Q: The target is a phosphopantetheine-binding protein from Streptomycetaceae: MTDTPTPAPAPTTGPAPTGVSTELRTAVAAAIGTEPTAIAPDDNLVHLGLGSLEMMRLATRWRRDGRPVSFRTLAADPTLTAWQRHLDTLTPAPAPGQEPA

The starting antibody Fv, numbered sequentially along each chain, with H: and L: marking heavy and light residues and target residues unprefixed, is: VH: EVQLVESGGGLVQPGGSLRLSCVASGLTSGDYFLSWVRQAPGKGLEWVSAIVVDIDYPYYSDSVKGRFTISRDSSMNTLYLQMDSLRVEDTAVYFCARLPYYDNEESNTISVAFDYWGQGTLVTVSS VL: QSVVTQPPSVSAAPGQKVTISCSGGSFTVGRYGVSWYQQLPGTAPKLLIYDNNKRPSGIPDRFSGSKSGTSATLDITGLQTGDEADYYCGTPGFGDTLNVFGGGTKLTVL

Predicted structure:
């Protein structure tokens, strides 16, 4: 079960270091099973335990949320820095239920 | 009903090449891979390769990486396995199989399972 | 490469119960869900159990699966002579390895 944000407004002031969002860092940490602070922005996520299926889980969930990530781009450079750059370039996907199989 | 039918097996010499095909019918949208699994005579099952159906992203076992290429023709519902630089140890029955991906949010676990299999095609690599 | 191990054989009389183990590690059975397959002689494998303990439609409940830590188990109760087959477990592996099968277990019904 991915974390559902709590209703409590626990402030995480400012973005994570080097422009990596707290959202991305938290999602990746949950997928690996570690703490967000244990992941440096340029750490190789595969070496930290992010397997191909965990990467697929993230990509699938992001696409369902309207962010059409390129799986090839994620797999080519598995770092928070590269993934944030990729996410920052995306335009919103069509509404859910419009996607091909 | 999902059906998978393999073809293209045969006898080939070491160092040679062979292309396997798998015609799929009854596939629906969803989170799955199409995959090749092989079984050498008298031996167990070995996963060979898989492709993510939606985006055609390939995966390979270490034993075939660099020698085999998995690909798909979505217009023909056909999965291919191009096998180059074949070795005697590649001798096996090759199965085409569907490999759904499961994201179990209650237990927070991921799994895959081969839910549909073809009947296999024999590849023999021999001098 | 079987980093996931199974006993090579098990046997029991008709009507009895057998248990087949699937032992992996923290990067395989301990991390991902396990699947089980039956392969009758001369046939393609058939899925018995997925996601540790779920049965696809058509698989009777005398087949059941469970997992604890880095070990998974297939239980078969009410053994029948038609259950004589090879049984494999499968689970994802490390990195790009989408599946690793156990070495297989030959079930003999005496």
């Amino acid at each position: 079960m991915t974390d559902t944000p709590t209703p409590a407004p626990a402030p995480t002031t400012g973005p994570a270091p080097t422009g990596v969002s707290t959202e991305l860092r938290t999602a990746v940490a949950a997928a690996i099973g570690t703490e967000p602070t244990a992941i440096a922005p340029d750490d190789n996520l595969v070496h930290l335990g992010l397997g191909s299926l965990e990467m697929m889980r993230l990509a699938t969930r992001w696409r369902r949320d309207g962010r059409p990530v390129s799986f090839r781009t994620l797999a080519a450079d598995p770092t928070l820095t590269a993934w944030q750059r990729h996410l920052d370039t995306l335009t919103p996907a069509p509404a859910p239920g419009q996607e091909p199989a | 009903e999902v059906q998978l039918v393999e073809s293209g097996g045969g006898l080939v010499q070491p160092g040679g090449s062979l292309r396997l095909s798998c015609v799929a019918s009854g596939l629906t949208s969803g989170d799955y891979f199409l995959s090749w699994v092989r079984q050498a005579p008298g031996k167990g099952l070995e996963w060979v390769s898989a492709i993510v159906v939606d985006i055609d992203y390939p995966y390979y076992s270490d034993s075939v990486k660099g020698r085999f290429t998995i690909s798909r023709d979505s217009s023909m519902n056909t999965l291919y396995l191009q096998m180059d630089s074949l070795r005697v140890e590649d001798t096996a029955v090759y199965f085409c199989a569907r490999l759904p991906y499961y994201d179990n949010e209650e237990s927070n676990t991921i799994s895959v399972a081969f839910d549909y299999w073809g009947q296999g095609t024999l590849v023999t690599v021999s001098s | 490469q079987s980093v996931v191990t199974q006993p090579p054989s098990v046997s029991a009389a008709p009507g009895q119960k057998v248990t087949i183990s699937c032992s992996g590690g923290s990067f395989t059975v301990g991390r991902y869900g396990v699947s089980w397959y039956q392969q009758l002689p001369g046939t393609a494998p058939k899925l018995l159990i997925y996601d540790n303990n779920k049965r696809p439609s058509g698989i009777p409940d005398r087949f059941s699966g469970s997992k604890s830590g880095t070990s998974a188990t297939l239980d078969i109760t009410g053994l029948q002579t038609g259950d004589e087959a090879d049984y494999y477990c499968g689970t994802p592996g490390f990195g790009d390895t989408l599946n690793v099968f156990g070495g297989g277990t030959k079930l003999t019904v005496l």

A: Every structure and outcome here reflects a computed view of the interface, not a laboratory measurement.

Q: Is H:Y57->G predicted to be deleterious to binding?

A: Yes, deleterious. This CDR-H2 tyrosine rests against F71 and A75, and glycine has no side chain to reach them. Contacts from H:T109 to R57 and from L:L98 to L53 also disappear. The ring probably supplies useful nonpolar packing. The starting design remains the template.

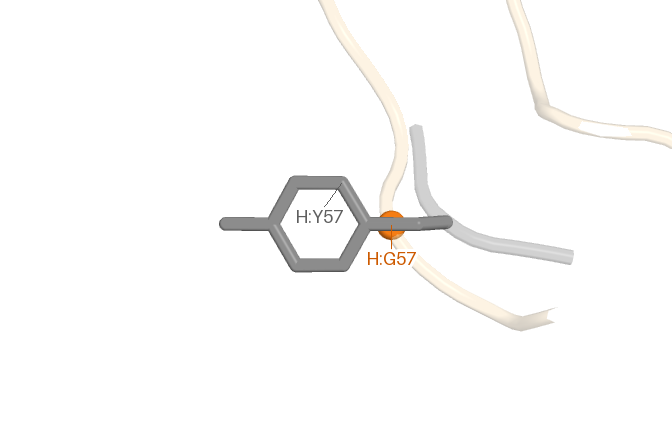
H:Y57->G, with the old binder laid onto the new pose, old in gray and new in orange; target residues, otherwise blue, are too distant to draw. Each close-up shows one of several predicted models, with close polar atoms joined by dashes; the text counts only contacts that most of the models share.

Q: What happens to predicted binding when the binder carries H:V52->R?

A: It probably improves, and this becomes the template. Arginine keeps this CDR-H2 position against M56, but brings a positive charge near R63, and H:T109 loses its backbone hydrogen bond to R57. These contacts do not explain the gain.

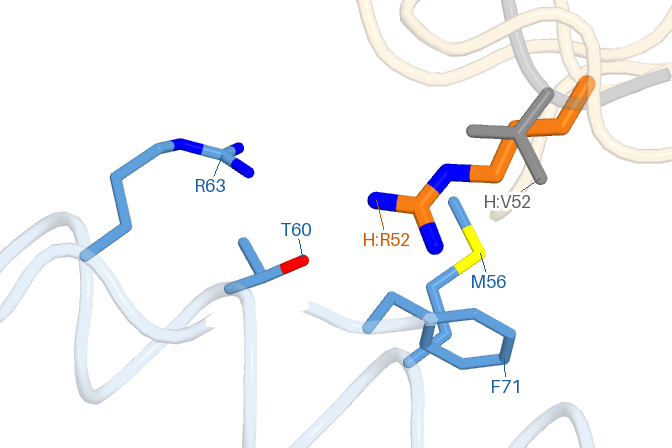
H:V52->R with target residues M56, T60, R63 and F71.

Q: Does H:Y59->A push the expected affinity up or down?

A: Down, so the template stays. The CDR-H2 tyrosine lies against S52, whereas alanine makes no lasting contact. Nearby, H:I55 and H:Y57 both lose their hold on R72, suggesting that a larger side chain helps seat the loop.

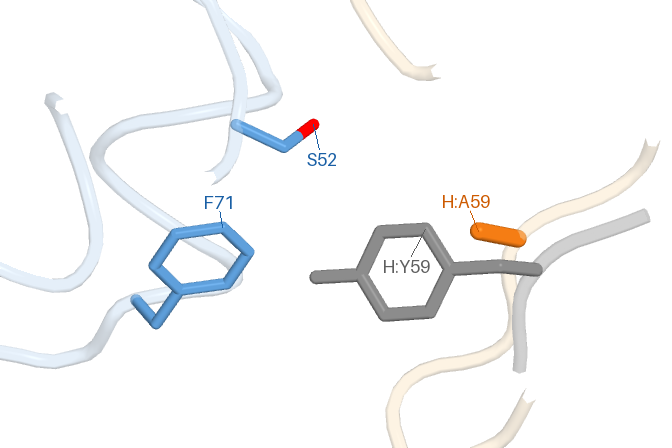
H:Y59->A with target residues S52 and F71.

Q: Is the binder predicted to bind better with H:F33->D and H:Y57->D?

A: No, far worse. H:F33 in CDR-H1 covers L53 and M56, while aspartate only grazes M56. H:D57 gives up the tyrosine's packing against F71 and R72. Short, charged side chains probably suit these largely nonpolar surfaces poorly, though the blame cannot be divided between them.

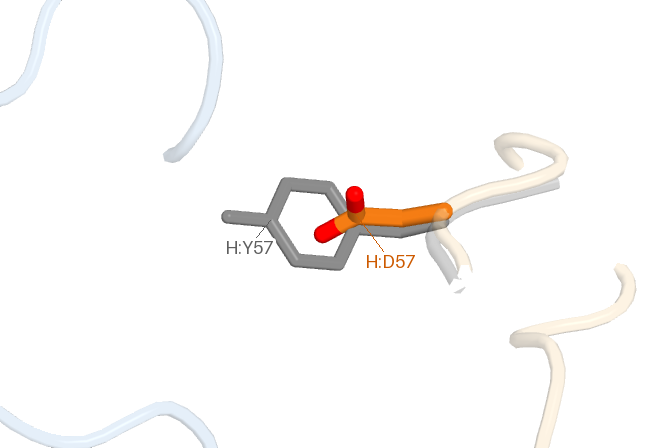
H:Y57->D, with the old binder laid onto the new pose and no target residue near enough to draw.

Q: Do H:Y101->E and L:L98->F strengthen the modelled hold on the target?

A: No, predicted binding gets weaker. H:Y101 in CDR-H3 spans L53, M56 and R57, which glutamate merely brushes despite having the opposite charge to R57. In CDR-L3, phenylalanine keeps the leucine's L53 contact and adds S52. Lost tyrosine packing is a plausible cause, but neither substitution is isolated.

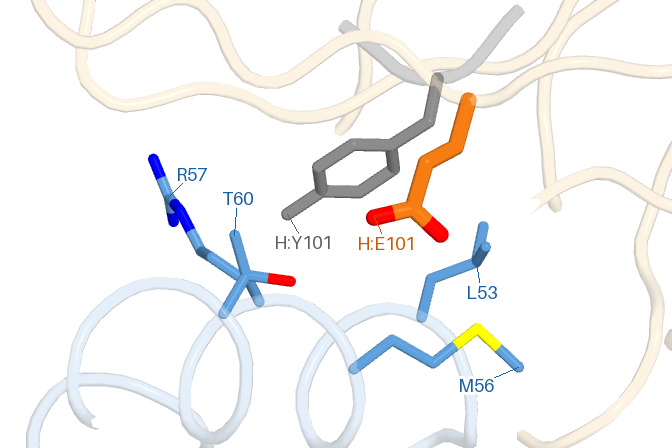
H:Y101->E with target residues L53, M56, R57 and T60.

Q: Are H:D54->T and H:Y59->K expected to harm binding?

A: Yes, severely. In CDR-H2, threonine loses the aspartate's faint contact with R63, and lysine hardly reaches S52, where tyrosine packs. As with alanine at H:59, neighboring contacts with R72 vanish, which may again reflect a poorly seated loop.

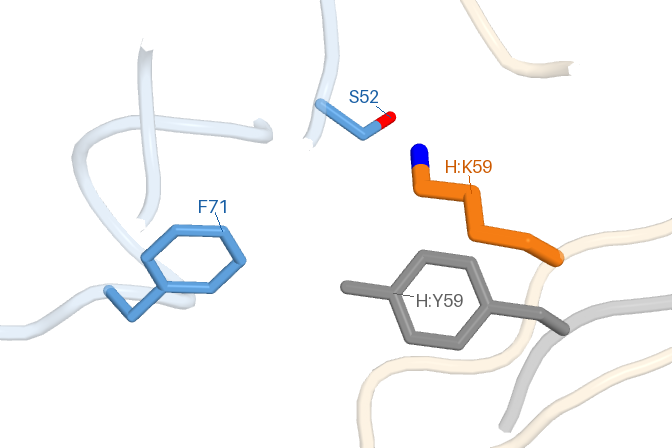
H:Y59->K with target residues S52 and F71.

Q: What happens to computed binding with H:D31->M and H:I110->Q?

A: It probably improves, and both substitutions enter the template. In CDR-H1, methionine gives up a salt bridge to R63 but stays against M56, a plausible match for its nonpolar side chain. In CDR-H3, glutamine keeps the packing against L53 and R57, loses E54, and adds a hydrogen bond to the L53 backbone. This trial cannot assign the credit.

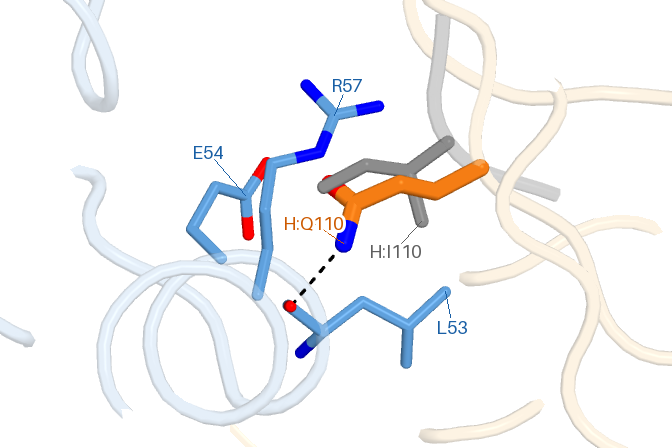
H:I110->Q with target residues L53, E54 and R57.

Q: Do H:Y101->R, L:F94->M and L:G95->D move predicted affinity up or down?

A: Far down, with a different pose. H:101 leaves L53 and M56 for L90 and P92. In CDR-L3, L:94 moves from G49 to R63 and P68 through S70, while L:95 trades its backbone hydrogen bond with S52 for bonds to R67, P68, S70 and T73. These new contacts apparently cannot replace the original arrangement, and the template stays.

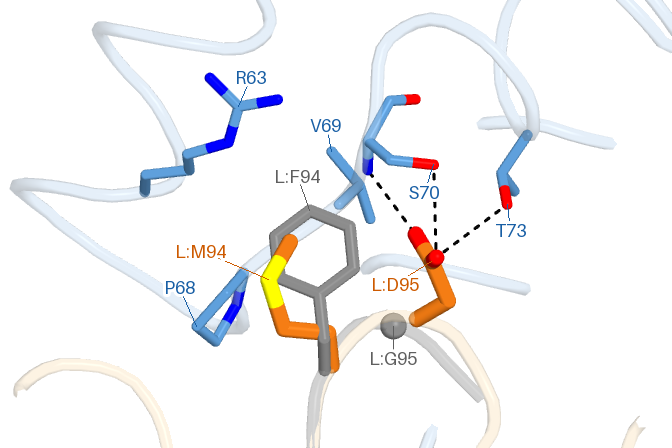
L:G95->D and L:F94->M with target residues R63, P68, V69, S70 and T73, the old binder laid onto the new pose.

Q: Is modelled binding better with H:Y59->F, H:V112->M and L:R31->L?

A: No, worse. The H:59 ring moves from S52 to F71, and H:112 in CDR-H3 stays against L53. In CDR-L1, leucine cannot reproduce the arginine's salt bridge with E54 or its hydrogen bond to the G49 backbone. M56 also loses packing from H:M31, H:R52 and H:Y101. Either set of losses could matter.

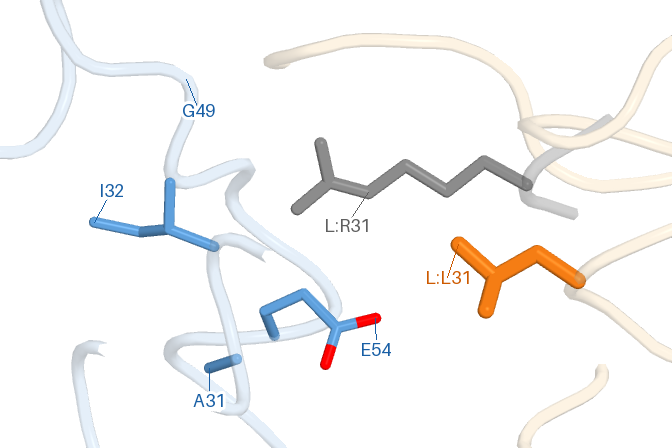
L:R31->L with target residues A31, I32, G49 and E54.

Q: Does H:Q110->D strengthen the predicted grip?

A: No, it is expected to get much weaker. Aspartate still touches L53 and R57 and forms a salt bridge with R57, but loses the hydrogen bond to the L53 backbone. Meanwhile H:D103 switches its salt bridge from R57 to R61. Burying a charge beside L53 may cost more than the new pairing returns.

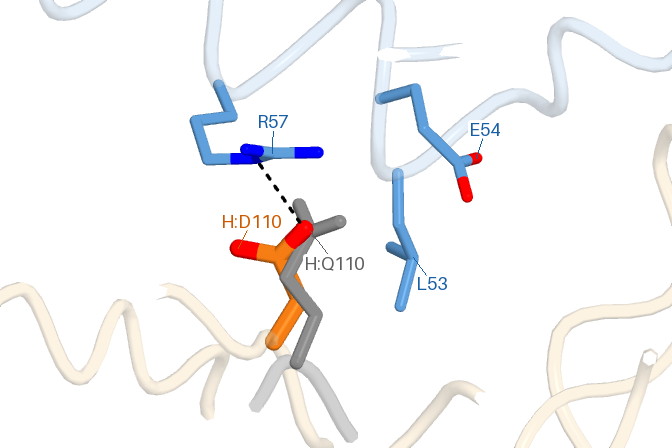
H:Q110->D with target residues L53, E54 and R57.

Q: Are H:M31->N, H:Q110->I and L:R31->H deleterious in the prediction?

A: Yes, deleterious. Asparagine still meets M56, and isoleucine exchanges the L53 backbone bond for packing against E54. Histidine hydrogen-bonds to E54 but lacks the arginine's salt bridge and its bond to G49. Weaker charge pairing or the loss of methionine could be responsible.

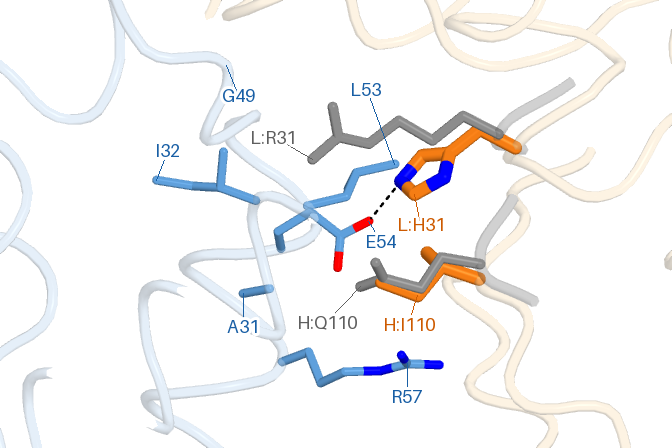
H:Q110->I and L:R31->H with target residues A31, I32, G49, L53, E54 and R57.

Q: What becomes of predicted binding with H:R52->F, H:I55->Y and H:Y57->K?

A: It probably deteriorates sharply, and the pose shifts. Within CDR-H2, H:F52 adds F71 to the M56 contact, and H:Y55 lies against F71 and R72 but lacks the isoleucine's backbone bond to R72. H:K57 retains only F71, losing R72 and A75. H:D56 loses its R72 bond too. New rings apparently cannot compensate for disturbing this loop's fit.

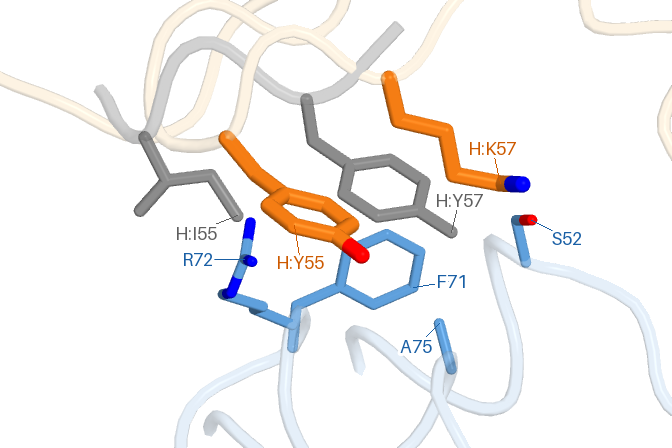
H:I55->Y and H:Y57->K with target residues S52, F71, R72 and A75.

Q: Which way do H:I55->V, H:Y101->F and L:Y32->L push the computed affinity?

A: Down, by a lot. Valine keeps the backbone bond to R72 but no longer reaches F71. Phenylalanine retains L53 and M56 and adds R57. Leucine in CDR-L1 keeps L53 but loses the tyrosine's packing and hydrogen bond with E54. The losses at F71 and E54 are plausible causes, although the missing H:Y101 hydroxyl may also count.

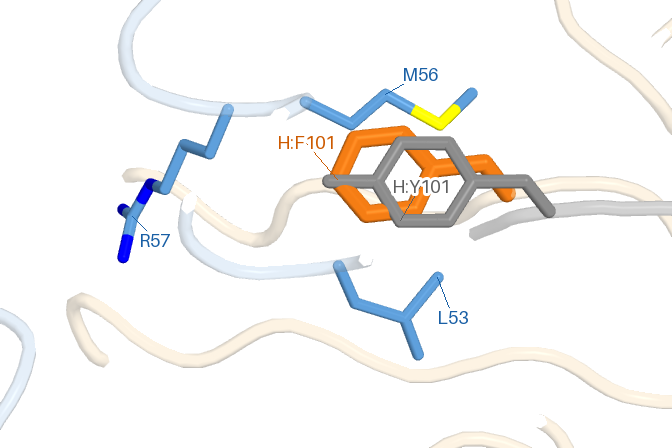
H:Y101->F with target residues L53, M56 and R57.

Q: Is the binder expected to bind better with H:Y59->H, H:P100->L and H:Q110->I?

A: Yes, better, and all three join the template. Histidine sits against F71 rather than S52. Isoleucine gives up the L53 backbone bond and spans L53, E54 and R57. H:100 has no stable target contact before or after, so any effect is presumably indirect, perhaps through the shape of CDR-H3. Both H:I110 and an H:59 ring against F71 also appear in losing trials, so neither can simply take the credit.

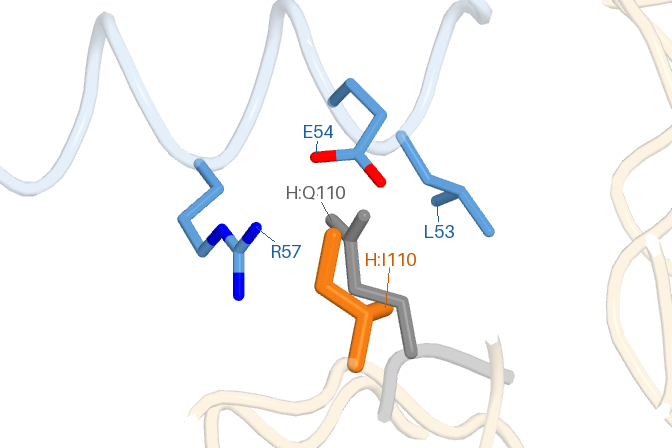
H:Q110->I with target residues L53, E54 and R57.

Q: Does H:F33->V tighten the modelled hold?

A: No, predicted binding gets much weaker. Valine loses the phenylalanine's contact with M56, and H:M31 and H:R52 come away from M56 as well. This lone substitution suggests that the ring organizes the packing around that methionine. New polar contacts with R57 do not appear to compensate.

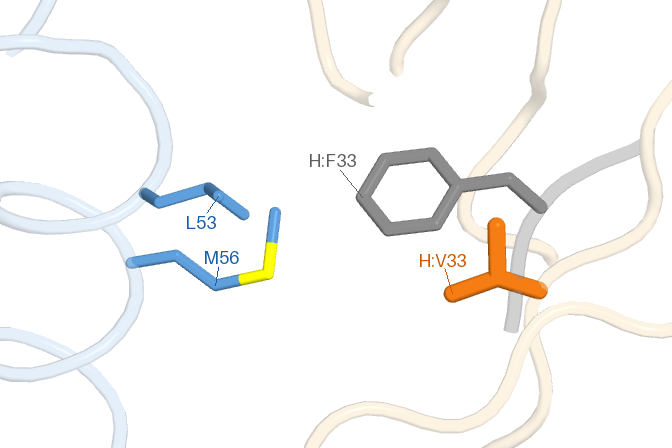
H:F33->V with target residues L53 and M56.

Q: Is H:M31->D predicted to be deleterious?

A: Yes, deleterious. Methionine lies against M56 and T60, whereas aspartate holds neither, although H:D103 and H:T109 gain polar contacts with R57. This reversal isolates H:31 and supports keeping methionine, probably for its nonpolar reach.

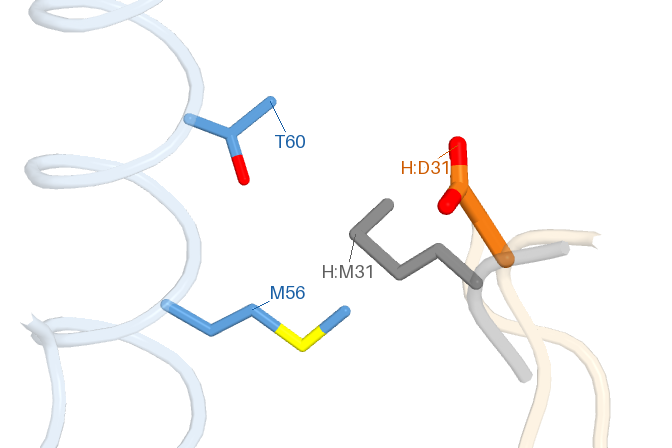
H:M31->D with target residues M56 and T60.

Q: How does expected binding respond to H:F33->W, H:R52->P and L:L98->F?

A: It probably deteriorates greatly. Tryptophan reaches F71 as well as M56, but proline leaves M56 and only skims F71, while L:98 moves from L53 to S52. H:I55 and H:D56 lose their backbone bonds to R72. Proline may distort CDR-H2, or the larger rings may crowd the interface.

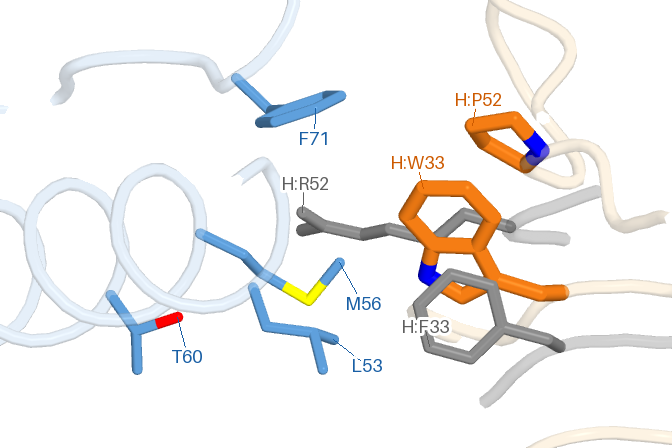
H:F33->W and H:R52->P with target residues L53, M56, T60 and F71.

Q: Do H:F33->T, H:Y57->D and L:R31->I send predicted affinity up or down?

A: Far down, and the binder adopts another pose. Threonine loses M56. Aspartate leaves F71, R72 and A75 and ends up near the similarly charged E54. Isoleucine meets T60 and R64 in place of the arginine's bonds to E54 and A31. Removing these anchors together probably leaves too little to hold the original orientation.

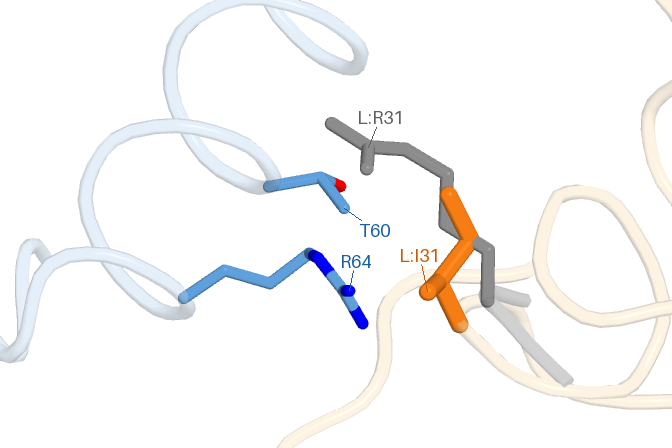
L:R31->I with target residues T60 and R64, the old binder laid onto the new pose.

Q: Which design comes out best overall?

A: The template carrying H:D31->M, H:V52->R, H:Y59->H and H:P100->L, with H:110 back at its original isoleucine. It has a confidently modelled interface and is predicted to bind far better than the start: VH: EVQLVESGGGLVQPGGSLRLSCVASGLTSGMYFLSWVRQAPGKGLEWVSAIRVDIDYPHYSDSVKGRFTISRDSSMNTLYLQMDSLRVEDTAVYFCARLLYYDNEESNTISVAFDYWGQGTLVTVSS VL: QSVVTQPPSVSAAPGQKVTISCSGGSFTVGRYGVSWYQQLPGTAPKLLIYDNNKRPSGIPDRFSGSKSGTSATLDITGLQTGDEADYYCGTPGFGDTLNVFGGGTKLTVL

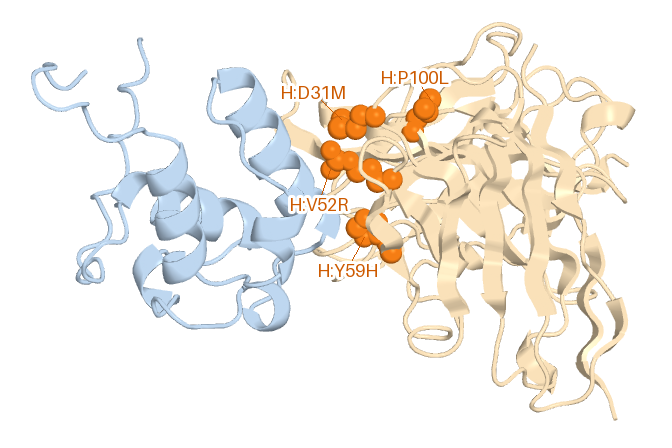
The whole final complex, with the target pale blue, the binder pale orange and side chains that differ from the start as orange spheres.

Q: What does this target want from a binder?

A: The predictions favor nonpolar cover over the helical residues L53, M56 and F71. Single substitutions support phenylalanine at H:33 and methionine at H:31 against M56, and tyrosine at H:57 against F71 and A75. They also prefer arginine to valine at H:52, for unclear reasons. A ring seems useful at H:59, while H:Y101, H:I110, H:V112, L:P92 and L:L98 surround L53.

Around that core, the favored design pairs L:R31 and L:Y32 with E54, and the acidic H:D103 and H:E105 with R61 and R64. Hydrogen bonds link CDR-L3 to S52 and the CDR-H2 backbone to R72, though none of these polar contacts is tested alone.

The predictions disfavor shrinking the rings at H:33, H:57 or H:59 and placing aspartate at H:31 or H:110, even where it gains a salt bridge. Combinations that replace interface rings with charged side chains, or remove the partners of E54, also fare worse.